# Shaping a minibinder against an integrase N-terminal domain

The binder covered a mostly helical surface of its target, where charged and hydrophobic side chains lay beside an aromatic N-terminal loop. That target was an integrase SAM-like N-terminal domain-containing protein from Iocasia fonsfrigidae, possibly just one domain of it.

Target sequence: MWFMTVFKEKMIQDMKLRNFSSRTQVCYLRHIEHFENFFDSDADSLNSDHIREFLAHAIDVRNLSTGYVNQAYSALRFFFESTLDQHWDIKYIPKVKKQKKLPVILSKKEIQAIFDRVNNLKHKGY

Starting minibinder, 74 residues: SLSAREIYFALRIMGRFEELGIFLSDEDIDRLAKFVEEAGVDDINFKNQEEEYEEVNRLFEEFMEEYRAAKAAQ

Backbone model:
């Protein structure tokens, strides 16, 4: 391919200014390319509705890991906010939280209830 | 850190792996970045897209051999 679009070149410059590793730069750009391929369009022509659809598909249809999806989220947010200088509405495009971590939210009583349901033995240590 | 052209080549090689159903790990991406940096793609004056595609394909085949060797050693 003869090309790297002007916006992807700017994205590289923006990432370098923030001292992103080469791996992070390659990974972020690969996520942008997956996004472009999903809609068969350049990313700078797409909007927040497309972002929601892409991320929802990764979760609901492809069942990709939370880590992978959140990396895609980070790459898209960086591109749209830093490179395209567009507002990112976090309420409209929330981060994916596939698994609730028990220790931060659950009370001792809630943890005990889960413990009682899983096993009848006292050796259910974490 | 990789130049824009080096990143472009890394992305095209990753795409070729993904067409085969292979998704590179973070460690493999680090190896790919170093491989592309050492390949000297910034020193090449491509006349057209066909020459660029041919070099991408050549580098993909070379890196695939390194990838297989690295996986066999694991």

All structures and effects below came from a structural model and remain predictions, unverified by experiment. Each mutant was made from the incumbent, the best design up to that point, and compared with it. Changes always refer to the binder.

## D30Q

Predicted affinity fell sharply with D30Q. In the binder's second helix, D30 had rested against target R23 and formed a salt bridge with it. The mutant could not be placed reliably on the target. Glutamine is longer and neutral, so losing the charge pair was a plausible cause.

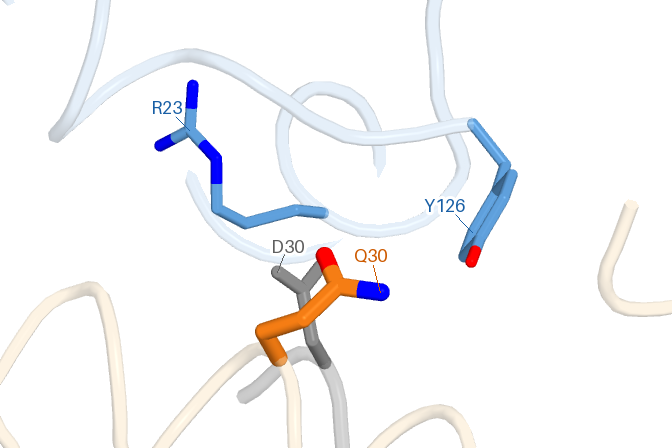
D30Q near target R23, with the old side chain gray, the new one orange and target residues blue. Each close-up shows one of several predicted models, with close polar atoms joined by dashes; some don't hold up in repeat predictions, and the text doesn't count them.

## Y8F + Y53Q

Y8F + Y53Q left predicted binding about the same. In the first helix, phenylalanine lay against target F3 and M4 just as tyrosine had, suggesting that the hydroxyl was dispensable. Position 53, in the third helix, had no consistent contact before or after. The starting design remained the incumbent.

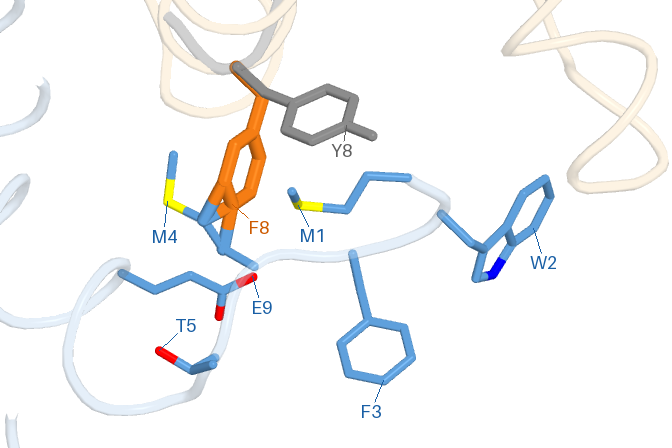
Y8F beside target F3 and M4.

## E52D

The E52D mutant was predicted to bind worse. From the third helix, E52 had leaned on target W2 and hydrogen-bonded to its backbone. Aspartate, one carbon shorter, only grazed W2, perhaps retaining a charge that was costly to shield from water without the hydrogen bond to compensate.

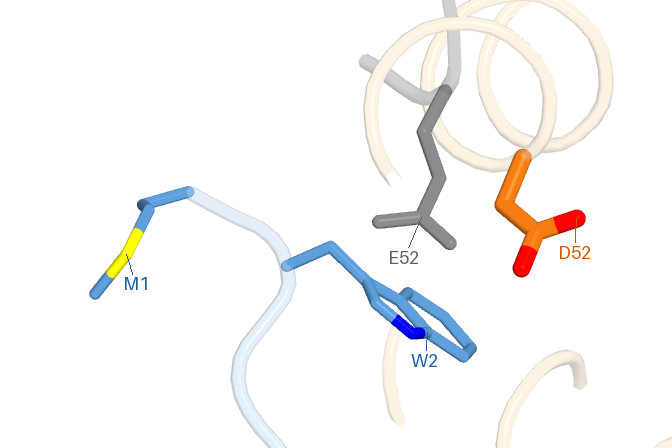
E52D with target M1 and W2.

## E18K

E18K was predicted to impair binding severely. Binder E18, in the first helix, had made a salt bridge with target R30 and a hydrogen bond with H34. Lysine probably turned attraction to R30 into repulsion, though the model found no convincing complex in which to check.

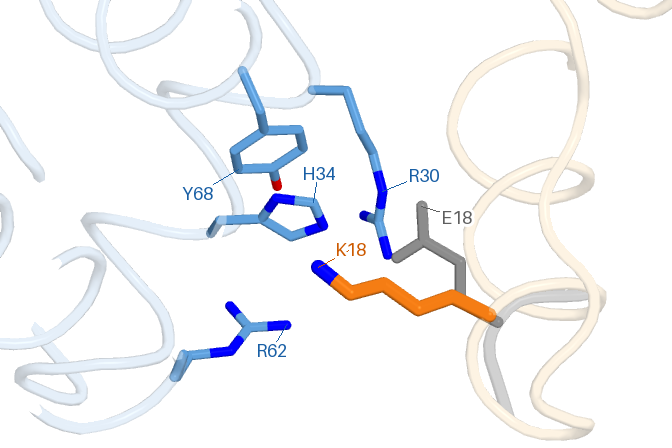
E18K laid onto the earlier pose, near target R30 and H34.

## L11K

By the model, L11K was far less likely to bind. Binder L11 had projected from the first helix among target V26, L29, R30 and E33. No dependable arrangement emerged with lysine. Even with E33 nearby, a charged tip probably suited this partly hydrophobic site poorly.

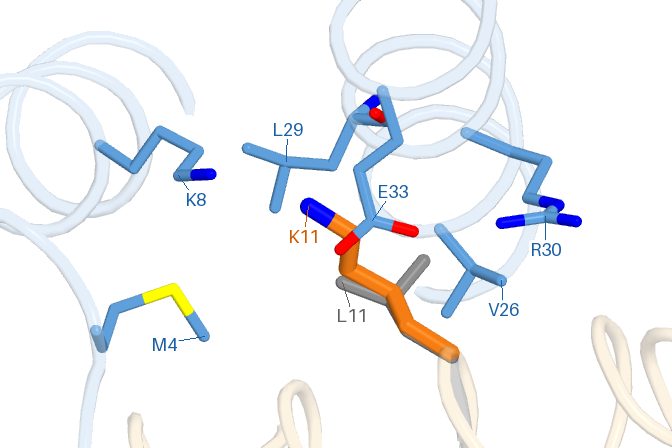
L11K laid onto the earlier pose, among target V26, L29, R30 and E33.

## L11V + E18M

With L11V + E18M, predicted affinity dropped steeply, and the binder's position became uncertain. Valine offered less reach toward target V26 and L29, while methionine could not form the salt bridge to R30. Either change, or both, could have been responsible.

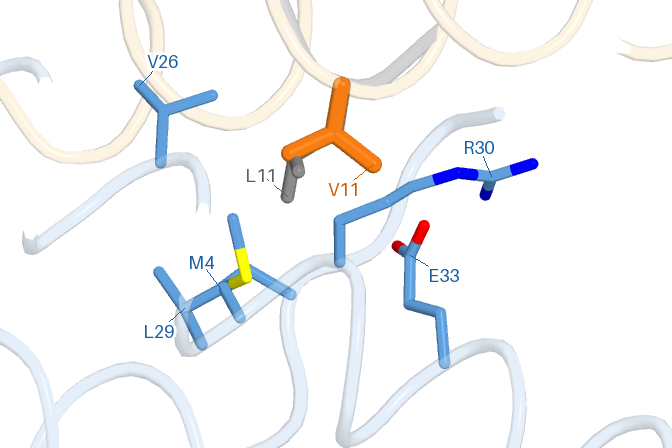
L11V laid onto the earlier pose, among target V26, L29, R30 and E33.

## L2R

L2R made no appreciable difference to predicted affinity. In the binder's opening loop, L2 had touched target S22 and made backbone hydrogen bonds to K16 and S22. Arginine held none of these, and binder I29 left target V26. However, binder A4 reached target I12, and binder I7 reached S22 and V26, possibly offsetting the losses. The change was not kept.

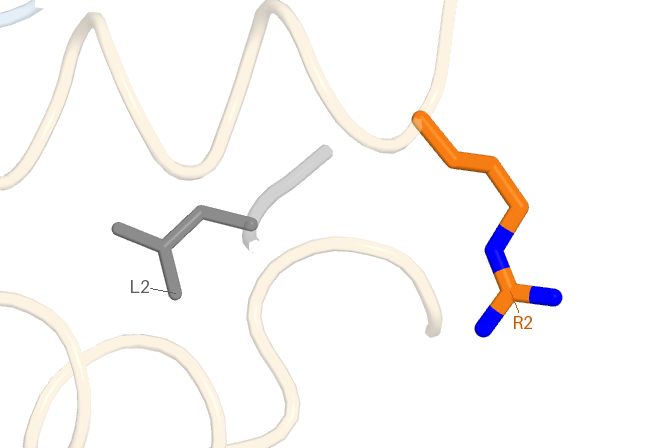
L2R with the old binder laid onto the new pose and no target residue close enough to draw.

## E18A

The model predicted much worse binding for E18A and gave no trustworthy complex. Alanine removed the carboxylate that had engaged target R30 and H34 without adding a positive charge. Repulsion alone therefore seemed insufficient to explain E18K: glutamate's own interactions apparently mattered.

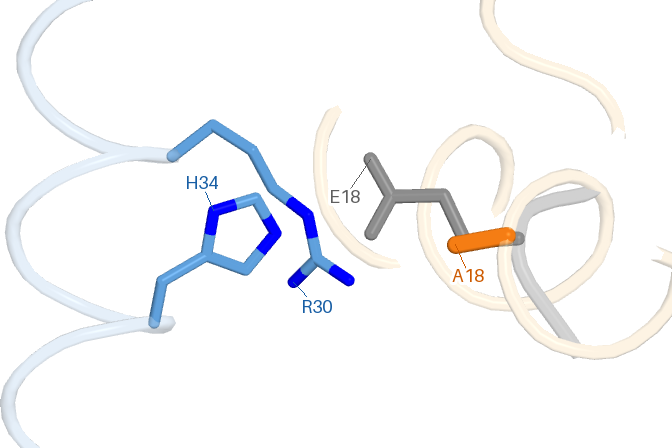
E18A laid onto the earlier pose, facing target R30 and H34.

## D30Y + Y53F

D30Y + Y53F made binding far less likely in the model, which could not settle on a placement. Tyrosine at 30 removed the salt bridge to target R23, whereas Y53 had no stable contact to lose. Position 30 was the likelier cause, given D30Q, but this pair did not isolate it.

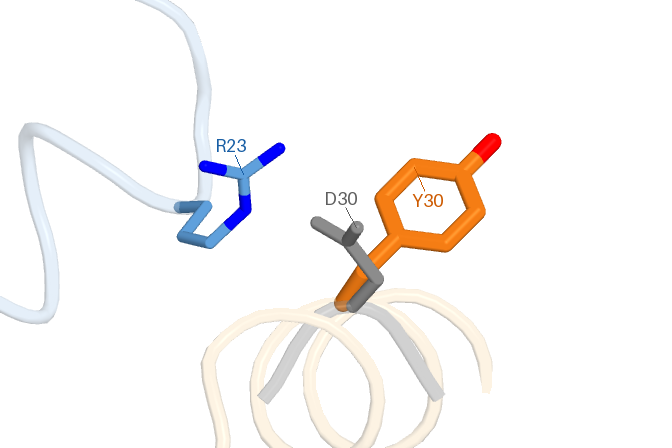
D30Y laid onto the earlier pose, next to target R23.

## E18G

Predicted affinity fell heavily with E18G, again without a reliable complex. Glycine left no side chain to meet target R30 or H34. It can also loosen a helix, but helix-friendly alanine had fared similarly, so the missing carboxylate was the simpler explanation.

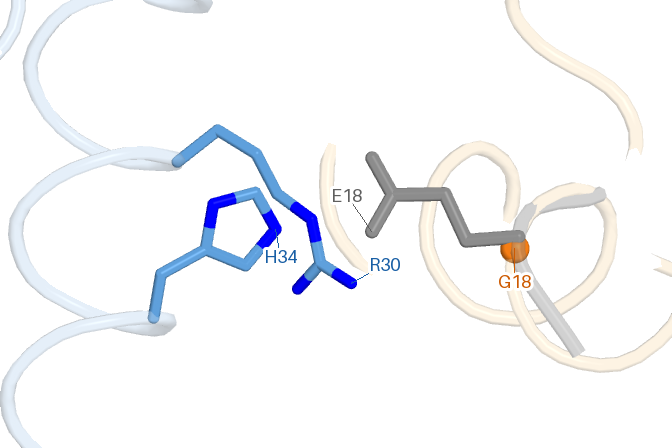
E18G laid onto the earlier pose, opposite target R30 and H34.

## E52V

E52V was predicted to improve binding and became the incumbent. Valine gave up glutamate's hydrogen bond to target W2 and made no consistent contact of its own. Elsewhere, binder I7 met target M4 and binder F46 met target F3, while binder L2 lost its backbone bond to S22.

Shortening the acid had hurt, yet removing it helped. One reading was that an uncharged residue let the binder settle differently against this hydrophobic loop, although the contacts did not establish that.

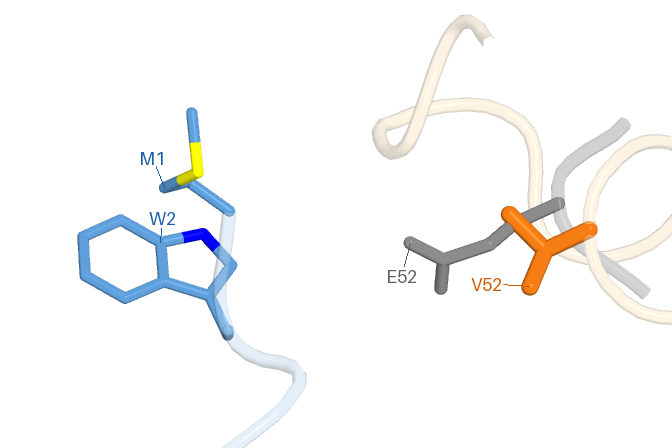
E52V with target M1 and W2.

## R5W

The R5W mutant was predicted to bind much worse than the new incumbent. Binder R5, in the first helix, had no persistent target contact, and the mutant yielded no credible complex. Tryptophan's bulk or the lost charge might have mattered, but the contacts offered no explanation.

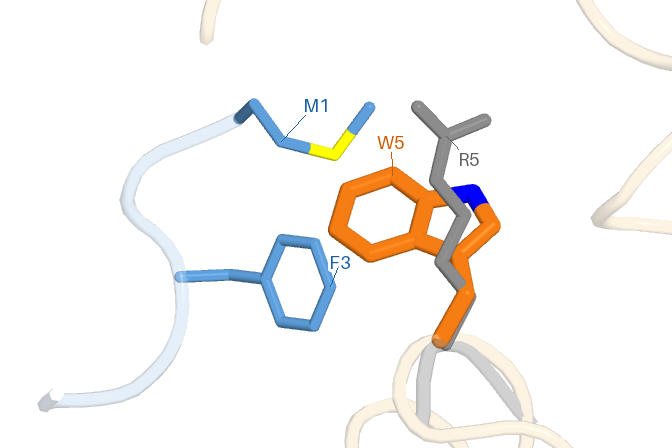
R5W laid onto the earlier pose, near target M1 and F3.

## S1P

S1P was predicted to impair binding greatly. At the binder's N-terminus, serine had hydrogen-bonded to target K16. Proline lacks the hydroxyl and restricts the backbone, which may have disturbed that attachment, though the resulting complex was too uncertain to tell.

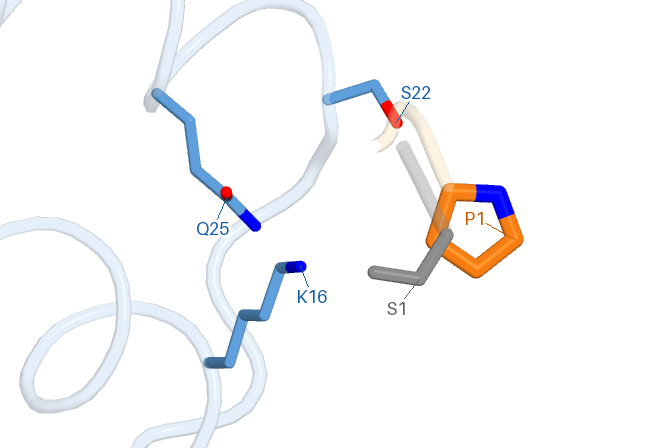
S1P near target K16, S22 and Q25.

## Y8T + I29T

Predicted affinity rose with Y8T + I29T, and both changes were carried forward. At position 8, threonine only brushed target M4, where tyrosine had covered F3 and M4. At 29, in the second helix, threonine kept isoleucine's contacts with target R23 and V26 but lost C27.

Elsewhere, binder L2 regained its backbone bond to S22, binder I7 met Q25 and binder E18 lay closer against R30, while binder F46 left F3. Smaller side chains may have let the first helix seat better, but neither change could be credited alone.

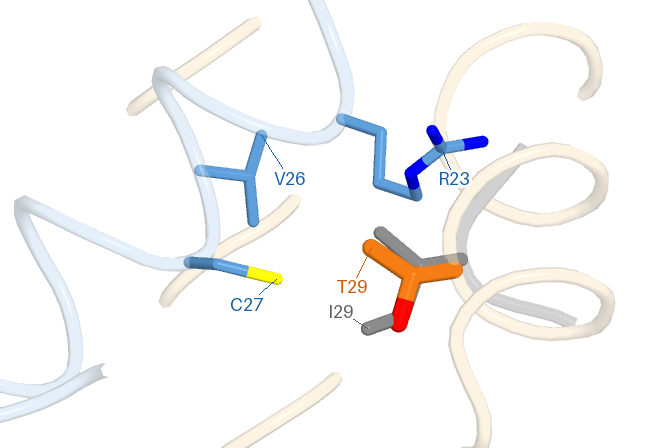
I29T beside target R23, V26 and C27.

## G15L

G15L was more likely to bind, by the model, and took over as incumbent. Glycine in the first helix had scarcely reached target R30, whereas leucine rested against target E33. Binder I7 gained contacts with S22 and V26, and binder T8 with M4. Binder L11 and T29 left V26, and binder R12 no longer sat near the like charge of R30. Leucine plausibly filled a gap while also stabilizing the helix.

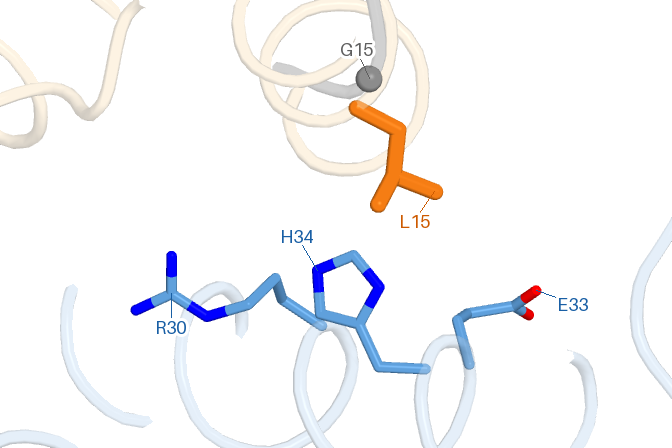
G15L near target R30, E33 and H34.

## T29D + D30E

T29D + D30E was predicted to bind far worse. Aspartate at 29 kept the contact with target R23 and added a salt bridge, but glutamate at 30 lost its bridge and hardly reached R23. Binder I7 also left S22, and binder L11 left E33. Acidity near R23 was apparently not enough without the right geometry, although the two changes were not separated.

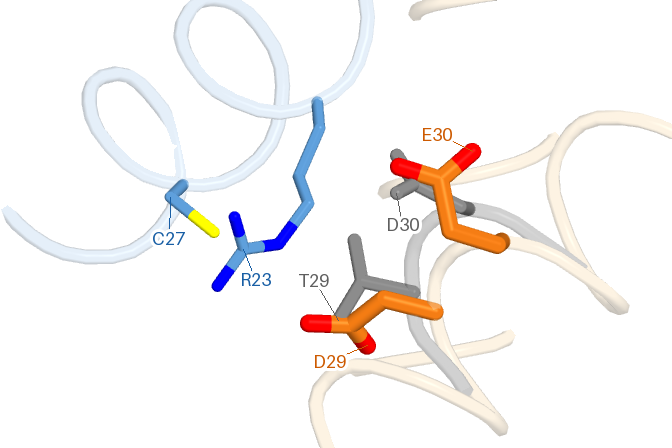
T29D + D30E with target R23 and C27.

## R5M + D30Q

Predicted affinity plunged with R5M + D30Q, and no reliable complex emerged. Binder R5 had held no regular contact, while D30 had paired with target R23. D30Q alone had been very damaging in the starting design and could have sufficed here, leaving the effect of methionine unknown.

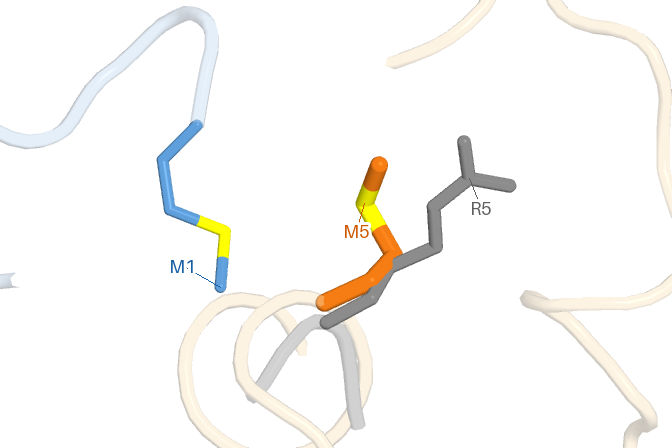
R5M laid onto the earlier pose, near target M1.

## K47R

Predicted binding was essentially unchanged by K47R, which was not kept. The change preserved a positive charge in a binder loop, where neither side chain engaged the target consistently. Binder Y53 lost contact with target F3, at no evident cost.

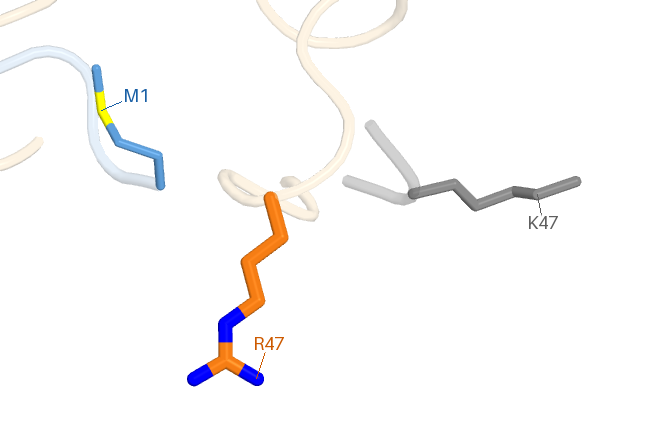
K47R near target M1, with the old binder laid onto the new pose.

## M14Y + Q49R

M14Y + Q49R was predicted to impair binding badly. In the first helix, tyrosine kept methionine's contacts with target V26 and R30 and added a hydrogen bond to R30. In the third helix, arginine stayed against target W2 and bonded to its backbone, but lost glutamine's contact with F3.

Binder A4 gained target I12, while binder A10, L11 and Y53 lost V26, E33 and F3, respectively. The new hydrogen bonds apparently did not repay the disturbed packing, though neither change could be blamed alone.

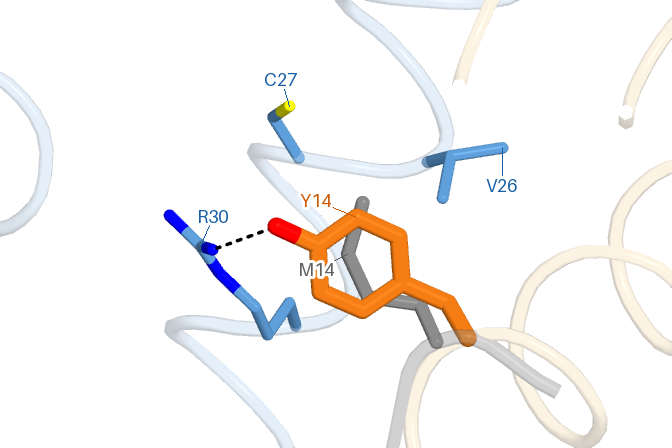
M14Y beside target V26, C27 and R30.

## What the predictions favor

The best design carried Y8T + G15L + I29T + E52V. It had a confidently modelled interface and was predicted to bind far better than the start.

Final sequence: SLSAREITFALRIMLRFEELGIFLSDEDTDRLAKFVEEAGVDDINFKNQEEVYEEVNRLFEEFMEEYRAAKAAQ

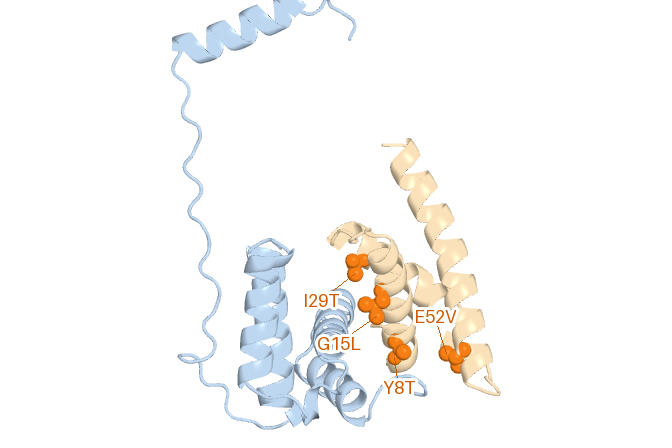
The final complex, with the target pale blue, the binder pale orange and side chains differing from the start as orange spheres.

The predictions favored two acidic anchors on the binder: E18 against target R30 and H34, and D30 against target R23. Between target I12, V26, L29 and E33, they favored hydrophobic packing from the first helix, carried by I7, L11, M14 and L15. Binder R12 added a salt bridge to E33.

At the target's W2, F3 and M4 loop, the preferred design used uncharged side chains: binder T8, Q49, V52 and Y53, with V52 now resting against W2 and F3. Threonines at 8 and 29 were favored as a pair.

The model argued against removing either acidic anchor, or placing lysine at 11, aspartate at 52, tryptophan at 5 or proline at 1. It also discouraged accepting a new hydrogen bond or salt bridge at the expense of the surrounding fit.